The target is the HTH araC/xylS-type domain of the transcriptional regulator MtrA from Neisseria gonorrhoeae.

Target sequence: KRLGHLIQKVIDKPEDEWNIDKMVAAANMSRAQLMRRFKSQVGLSPHAFVNHIRLQKGALLLKKTPDSVLEVALSVGFQSETHFGKAFKRQYHVSPGQYRKE

Starting antibody Fv, numbered sequentially along each chain: VH: QVQLVQSGAEVKKPGASVKVSCKAFGYDFNLFRIHWVRQAPGQGLEWVGWIENFFETERYAQKFQGRVTMTRDTSISTAYMELSRLRSDDTAVYYCARDKTPGVLWIDSWGQGTMVTVSS VL: DIQMTQSPSSVSASVGDRVTIACQASQYVYDNVNWYQQRPGKAPQLLIYKVKYLYSGVPSRFSGSGSGTDFTLTINSLQPEDFATYYCQQLSQRGSTFGGGTKLEIK

Here is the predicted structure of the unmutated complex.
């Protein structure tokens, strides 16, 4: 329940600054509990999970809006188009620009 | 414990449609993606597509574009796959399966499979 | 769509043998390759994810390697329970493709 609450908050606003303190507060559990439950139930570190959600929301925005790749990257919480593009290619096997055209 | 329970076997005529259900237990259904994978008798695994649960988007293998529709009903934690204009070579066991985690790229839980037989 | 070419299609081996199964992607897939084991009449089960990481409960005699386009599953000391069909899979956020499978049979 508490991990699910945090997960839903991340999905709702992945662009927020999701540092460990904010995640602990949102999950209402200790840091150690959060890390253990994320590894066992999610299979990723909390930070890696946030990045996955940011990329997925970014992919949606690339299809649904005319925003530039830079605008999309920033709006989902990446610090640069370059970082977004690199992470995106790893997960989607194409650049954000190419993904949009498909 | 994660469990995916599928609807029962179906026998259909060519040209008909089939809708297979997959009810999820033991996890937060809304947060995880559901895949559909089929296997014709004596053949290998063939990915049909997925439905993304938290953004409600779909992706289908090109071979099935225009014939498959994947939907879900979050109120009863159930995913559906509908395949239309059935042909005899659509005879297969259809599995639903989920990703381990939202956005994670491997499948760790499978349903028991639903046999769909298409015969004249 | 990305094609996954798996070889051999079948292999006969004895208990204790070392078996290697290959999988080749038609384009660069980074480390987005998983391996599954399927026993007759059963759903597939995850064996290895992200090329080389053993899923929970999988014996250490299984290993995976490779990168980019060429990937390998190795079983180092075949046990009776390992006679099954093995599938590689590329799985990315753009979808998935399975290899054709390798049926591992007792000699």
């Amino acid at each position: 329940k508490r991990l699910g609450h945090l997960i839903q908050k991340v999905i709702d606003k992945p662009e927020d600054e999701w540092n460990i303190d904010k995640m602990v507060a949102a999950a209402n559990m200790s840091r150690a509990q959060l890390m253990r439950r994320f590894k066992s139930q999610v299979g990723l570190s909390p930070h890696a999970f946030v990045n996955h959600i940011r990329l997925q929301k970014g992919a949606l925005l690339l299809k649904k809006t005319p925003d530039s790749v830079l605008e999309v990257a920033l709006s989902v919480g990446f610090q640069s188009e370059t970082h977004f593009g690199k992470a995106f290619k790893r997960q989607y096997h194409v650049s954000p620009g190419q993904y949009r055209k498909e | 414990q994660v469990q995916l329970v599928q609807s029962g076997a179906e026998v259909k005529k060519p040209g008909a449609s089939v809708k297979v259900s997959c009810k999820a237990f033991g996890y937060d259904f809304n947060l995880f993606r559901i895949h559909w994978v089929r296997q014709a008798p004596g053949q290998g695994l063939e990915w049909v597509g997925w439905i993304e649960n938290f953004f409600e988007t779909e992706r289908y293998a090109q071979k099935f574009q225009g014939r498959v529709t994947m939907t879900r009903d979050t109120s009863i934690s159930t995913a559906y796959m509908e395949l239309s204009r059935l042909r005899s070579d659509d005879t297969a066991v259809y599995y639903c399966a989920r990703d381990k985690t939202p956005g994670v790229l491997w499948i760790d839980s499978w349903g028991q499979g639903t046999m769909v037989t298409v015969s004249s | 769509d990305i094609q996954m070419t798996q070889s051999p299609s079948s292999v006969s081996a004895s208990v204790g043998d070392r078996v290697t199964i290959a999988c080749q992607a038609s384009q660069y897939v980074y480390d987005n390759v998983n391996w599954y084991q399927q026993r007759p009449g059963k759903a597939p089960q995850l064996l290895i994810y992200k090329v080389k990481y053993l899923y929970s409960g999988v014996p250490s005699r299984f290993s995976g390697s490779g990168s980019g386009t060429d990937f390998t599953l190795t079983i180092n000391s075949l046990q009776p329970e390992d006679f099954a069909t093995y599938y590689c899979q590329q799985l990315s956020q753009r979808g998935s493709t399975f290899g054709g499978g390798t049926k591992l049979e007792i000699k």

All structures and binding outcomes here are predictions, with no experimental measurements behind them.

The first candidate changes heavy-chain phenylalanine 54 to methionine in CDR-H2, where the ring rests against target Ile11, Ile53 and Gln56. Once the mutation is introduced, the predicted interaction persists essentially unaltered, and the starting design remains the parent sequence. Met54 still reaches target Ile11 and Ile53, though not Gln56, which suggests that a flexible hydrophobic side chain can stand in for the ring.

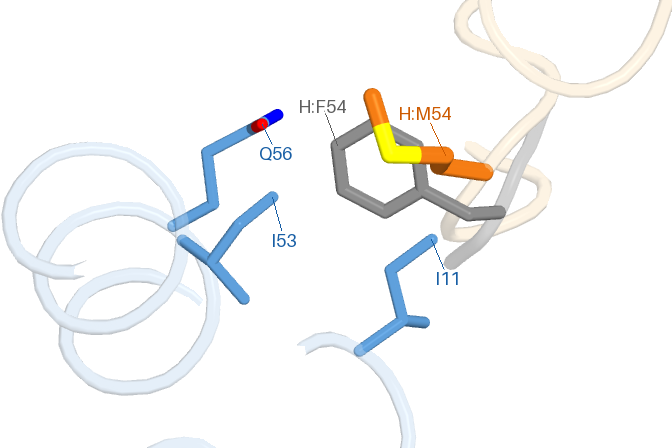
Heavy-chain phenylalanine 54 (gray) to methionine (orange), with target Ile11, Ile53 and Gln56 in blue. Each close-up shows one of several predicted models, with close polar atoms joined by dashes; only those that persist from model to model count as bonds in the text.

Light-chain valine 29 to isoleucine alters a CDR-L1 residue that lies against target His93. The outcome is a large predicted loss of binding, so valine stays. The complex cannot be modelled reliably, leaving no contacts to explain the result. One possibility is that the loop has no room for the extra carbon.

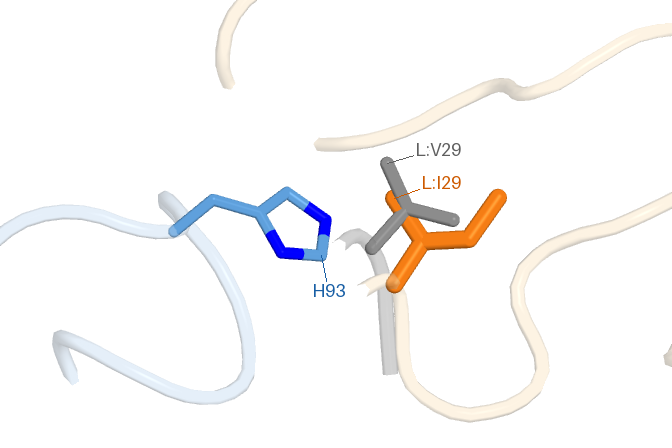
Light-chain valine 29 to isoleucine, with target His93.

Light-chain glutamine 93 to leucine falls in CDR-L3, where the glutamine touches target Gln91 and Tyr92 and shares a backbone-to-backbone hydrogen bond with Gln91. The mutation is predicted to be slightly favorable and enters the parent sequence. Leu93 keeps those interactions and also reaches target Gln56. The glutamine's amide appears unnecessary, since the hydrogen bond comes from the main chain.

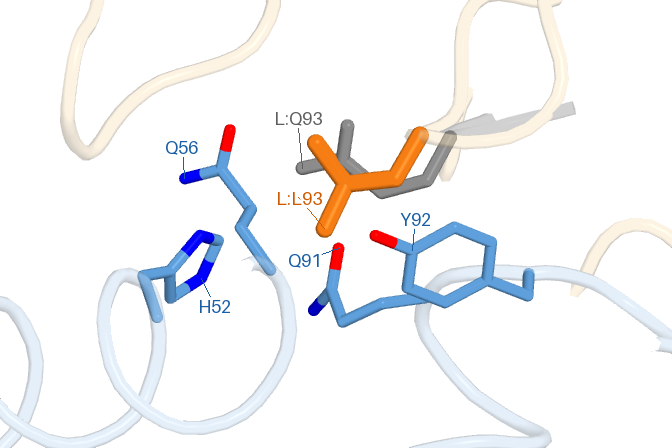
Light-chain glutamine 93 to leucine, with target His52, Gln56, Gln91 and Tyr92.

Next door, light-chain arginine 94 to tyrosine replaces a side chain that lies along target Tyr92 and Val94 and forms a salt bridge with Glu102. According to the structural model, this decreases binding, and arginine is retained. Tyr94 keeps the packing, extends it to target Tyr99 and Glu102, and hydrogen-bonds to that glutamate. A neutral hydroxyl is probably a poor substitute for the charge pair, even with broader packing.

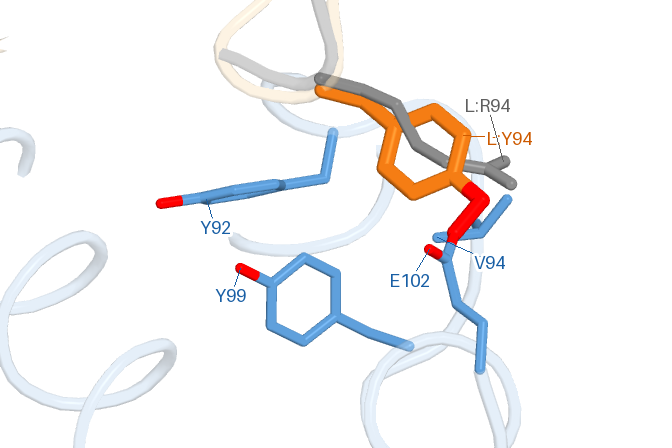
Light-chain arginine 94 to tyrosine, with target Tyr92, Val94, Tyr99 and Glu102.

The next candidate combines heavy-chain lysine 100 to glutamine, in CDR-H3, with light-chain valine 29 to asparagine. The lysine only grazes target Ser40 and Gln41, while the valine contacts target His93. What the pair does to predicted binding is weaken it, and neither mutation is kept. Neither new residue holds a steady contact, and heavy-chain Gly103 loses its backbone hydrogen bond to target His52. Losing the valine's nonpolar contact may contribute, but the two effects cannot be separated.

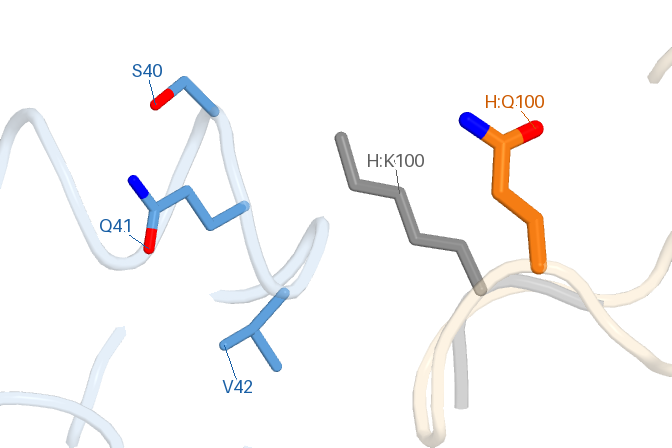
Heavy-chain lysine 100 to glutamine, with target Ser40, Gln41 and Val42.

Heavy-chain lysine 100 to serine changes the same residue near target Ser40 and Gln41, this time alone. If the mutation goes ahead, the parent sequence is expected to be far outperformed as a binder, so this candidate replaces it. Ser100 makes no lasting target contact itself, but heavy-chain Thr101 gains a hydrogen bond to the backbone of target Gln41, and heavy-chain Pro102 meets target Ile7. Removing a long, charged side chain plausibly lets the rest of CDR-H3 settle against the target.

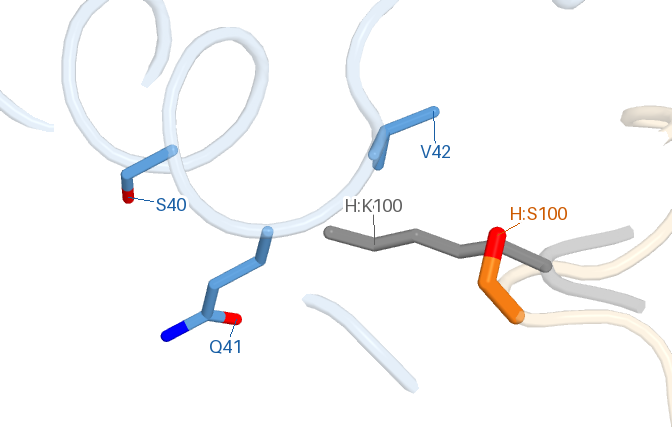
Heavy-chain lysine 100 to serine, with target Ser40, Gln41 and Val42.

Heavy-chain arginine 33 to proline, in CDR-H1, replaces a hydrogen-bond partner of target Gln56. Once proline is introduced, the computed interaction is about as strong as before, and the parent sequence stands. Pro33 has no steady hold on the target, while heavy-chain Phe55 and Pro102 pick up target Ile11 and Phe49, respectively. The hydrogen bond may be worth little, or the new packing may offset its loss.

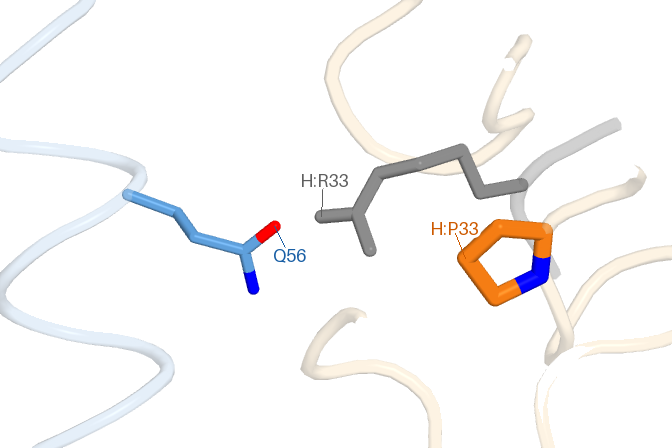
Heavy-chain arginine 33 to proline, with target Gln56.

Light-chain leucine 93 to glycine removes the side chain that touches target Gln56, Gln91 and Tyr92. The outcome is a predicted gain in binding, and glycine is carried forward. Gly93 retains only the backbone hydrogen bond with target Gln91. Elsewhere, light-chain Arg94 reaches target Tyr99, and heavy-chain Arg59 forms a salt bridge with target Glu102. Glutamine, leucine and glycine all make the backbone bond, and glycine's flexibility may preserve it while letting other residues fit better.

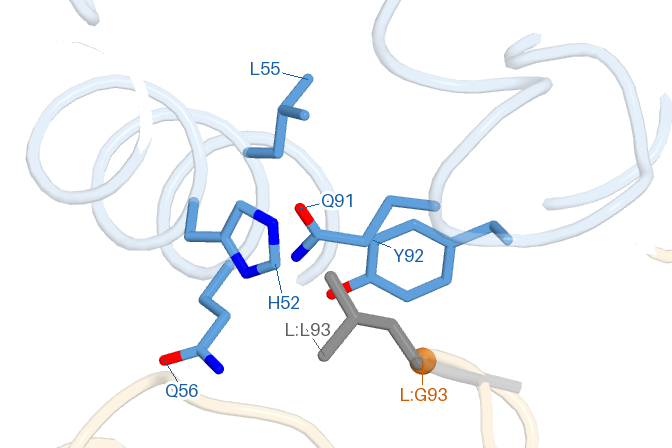
Light-chain leucine 93 to glycine, with target His52, Leu55, Gln56, Gln91 and Tyr92.

Heavy-chain arginine 59 to methionine changes the CDR-H2 residue now paired with target Glu102. According to the structural model, binding is largely unaffected, and the parent sequence keeps arginine. Met59 finds no stable partner, but heavy-chain Glu56 gains a salt bridge with target Lys64. That pair may compensate, or the lost bridge may matter little because light-chain Arg94 also engages the same glutamate.

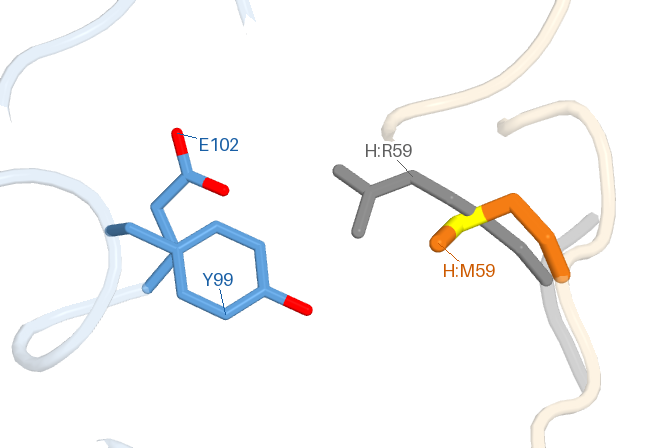
Heavy-chain arginine 59 to methionine, with target Tyr99 and Glu102.

Light-chain tyrosine 30 to glutamine exchanges a CDR-L1 ring that spans target Lys89, Arg90 and His93. The prediction is strongly unfavorable, so tyrosine stays. Gln30 touches only target Arg90, which loses its salt bridge with light-chain Asp31. The broad aromatic face likely supports the target's long basic side chains and helps align the neighboring charge pair.

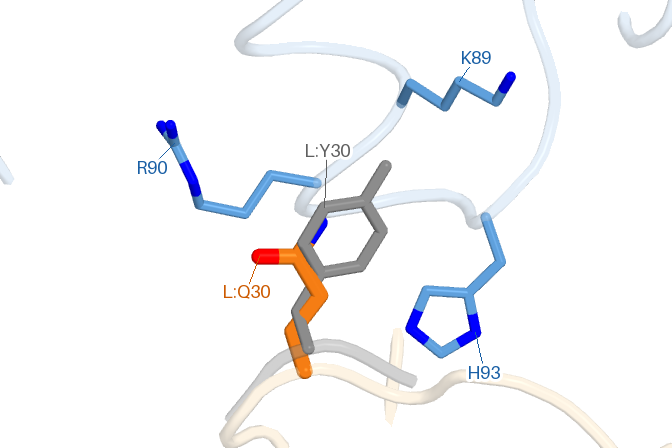
Light-chain tyrosine 30 to glutamine, with target Lys89, Arg90 and His93.

Heavy-chain proline 102 to alanine and tryptophan 106 to tyrosine come together in CDR-H3. The proline contacts target Ile7 and Ile11, and the tryptophan covers target Gly43 and Leu44. What they do to modelled binding is strengthen it slightly, and both join the parent sequence. Ala102 sits against target Phe49 and makes a backbone hydrogen bond to Gln56, while Tyr106 hydrogen-bonds to the backbone of target Val42. Replacing proline frees a backbone NH and tyrosine supplies a hydroxyl, so either could help, but neither can be credited alone.

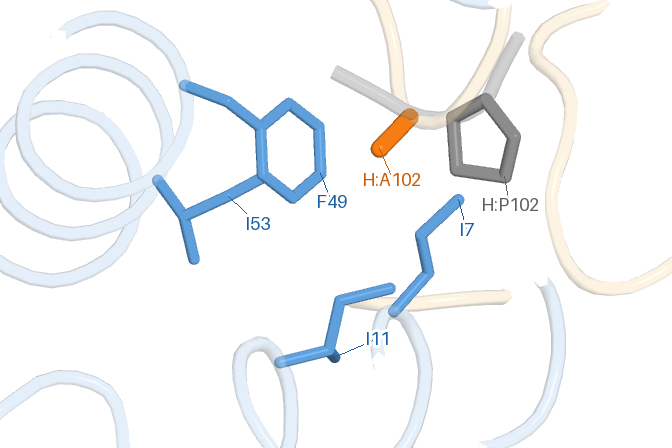
Heavy-chain proline 102 to alanine, with target Ile7, Ile11, Phe49 and Ile53.

Heavy-chain threonine 57 to aspartate alters a CDR-H2 residue that just brushes target Leu60. Once aspartate is introduced, the predicted interaction weakens, and the mutation is dropped. Asp57 makes no consistent contact, and target Gln56 trades its hydrogen bonds with heavy-chain Arg33 and Ala102 for bonding with heavy-chain Glu52. Extra negative charge in an already acidic loop may disturb this network.

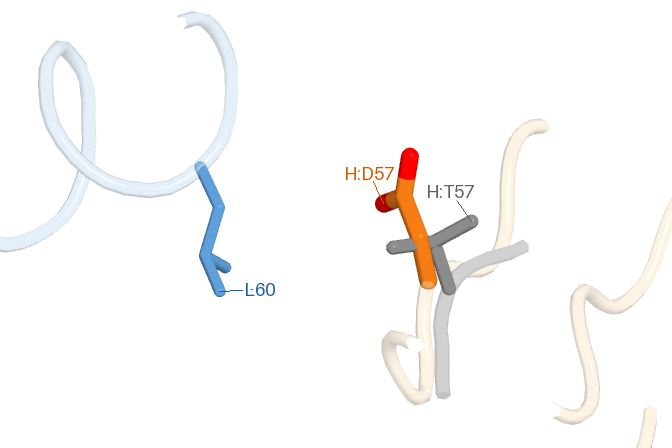
Heavy-chain threonine 57 to aspartate, with target Leu60.

Heavy-chain phenylalanine 55 to tyrosine adds a hydroxyl to a CDR-H2 ring set among target Ile11, Ile53, Gln56 and Lys57. The outcome is a large loss of computed binding, and phenylalanine is retained. Tyr55 hydrogen-bonds to the backbone of target Ile11 instead of packing against that residue, and heavy-chain Thr101 and Ala102 lose target Ile7 and Phe49, respectively. Accommodating a polar group in this mostly hydrophobic patch seems to cost more than the new bond returns.

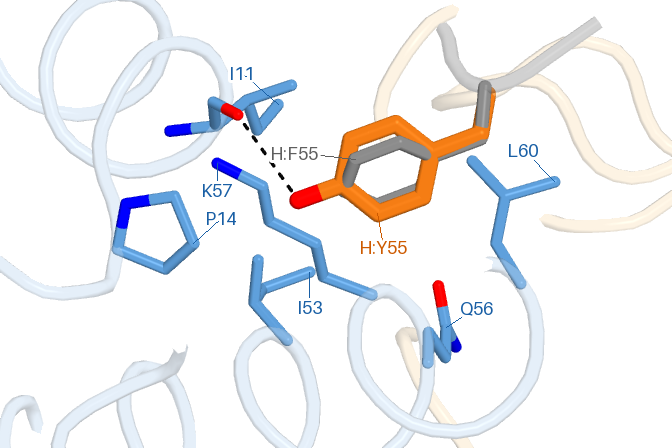
Heavy-chain phenylalanine 55 to tyrosine, with target Ile11, Pro14, Ile53, Gln56, Lys57 and Leu60.

Heavy-chain asparagine 30 to leucine changes a CDR-H1 residue with no persistent target contact. If the mutation goes ahead, the parent sequence is expected to be much the better binder, so asparagine stays. Leu30 only skims target Gln8, but the antibody shifts on the target, and heavy-chain Phe55 loses target Ile11 and Ile53. The asparagine may help set the loop's shape without touching the target itself.

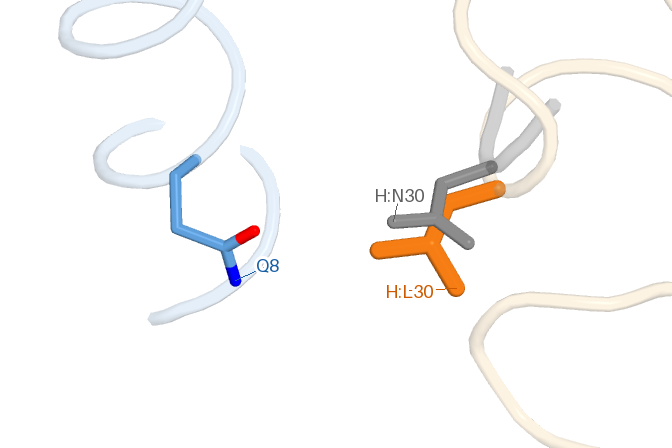
Heavy-chain asparagine 30 to leucine, with target Gln8 and the parent antibody superimposed on the new pose.

The best design overall carries heavy-chain Ser100, Ala102 and Tyr106 and light-chain Gly93. It is predicted to bind far better than the starting antibody, and its interface is modelled with confidence.

Final sequence: VH: QVQLVQSGAEVKKPGASVKVSCKAFGYDFNLFRIHWVRQAPGQGLEWVGWIENFFETERYAQKFQGRVTMTRDTSISTAYMELSRLRSDDTAVYYCARDSTAGVLYIDSWGQGTMVTVSS VL: DIQMTQSPSSVSASVGDRVTIACQASQYVYDNVNWYQQRPGKAPQLLIYKVKYLYSGVPSRFSGSGSGTDFTLTINSLQPEDFATYYCQQLSGRGSTFGGGTKLEIK

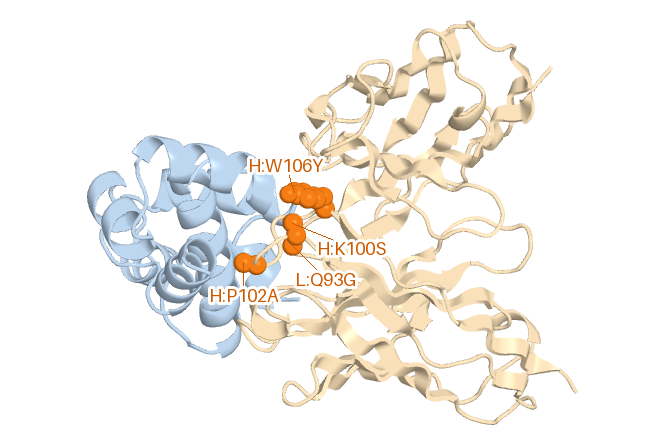
The whole final complex, with the target pale blue, the antibody pale orange and side chains that differ from the start as orange spheres.

The predictions favor hydrophobic heavy-chain residues against the target's Ile7, Ile11, Phe49 and Ile53 surface, with phenylalanine at position 55 and either phenylalanine or methionine at 54. In CDR-H3 they favor a small, uncharged serine at heavy-chain 100 and, slightly, the Ala102 and Tyr106 pair, with the loop hydrogen-bonding to target Val42, His52 and Gln56. Against target Lys89 through Glu102, they favor a light chain with compact valine at 29, aromatic tyrosine at 30, backbone-bonding glycine at 93 and positively charged arginine at 94.

Heavy-chain Arg33 and Arg59 appear replaceable despite their polar contacts. The predictions argue against a hydroxyl on heavy-chain Phe55, aspartate at heavy-chain 57 and leucine at heavy-chain 30, and against enlarging light-chain Val29 or giving up the ring of light-chain Tyr30 or the charge of light-chain Arg94.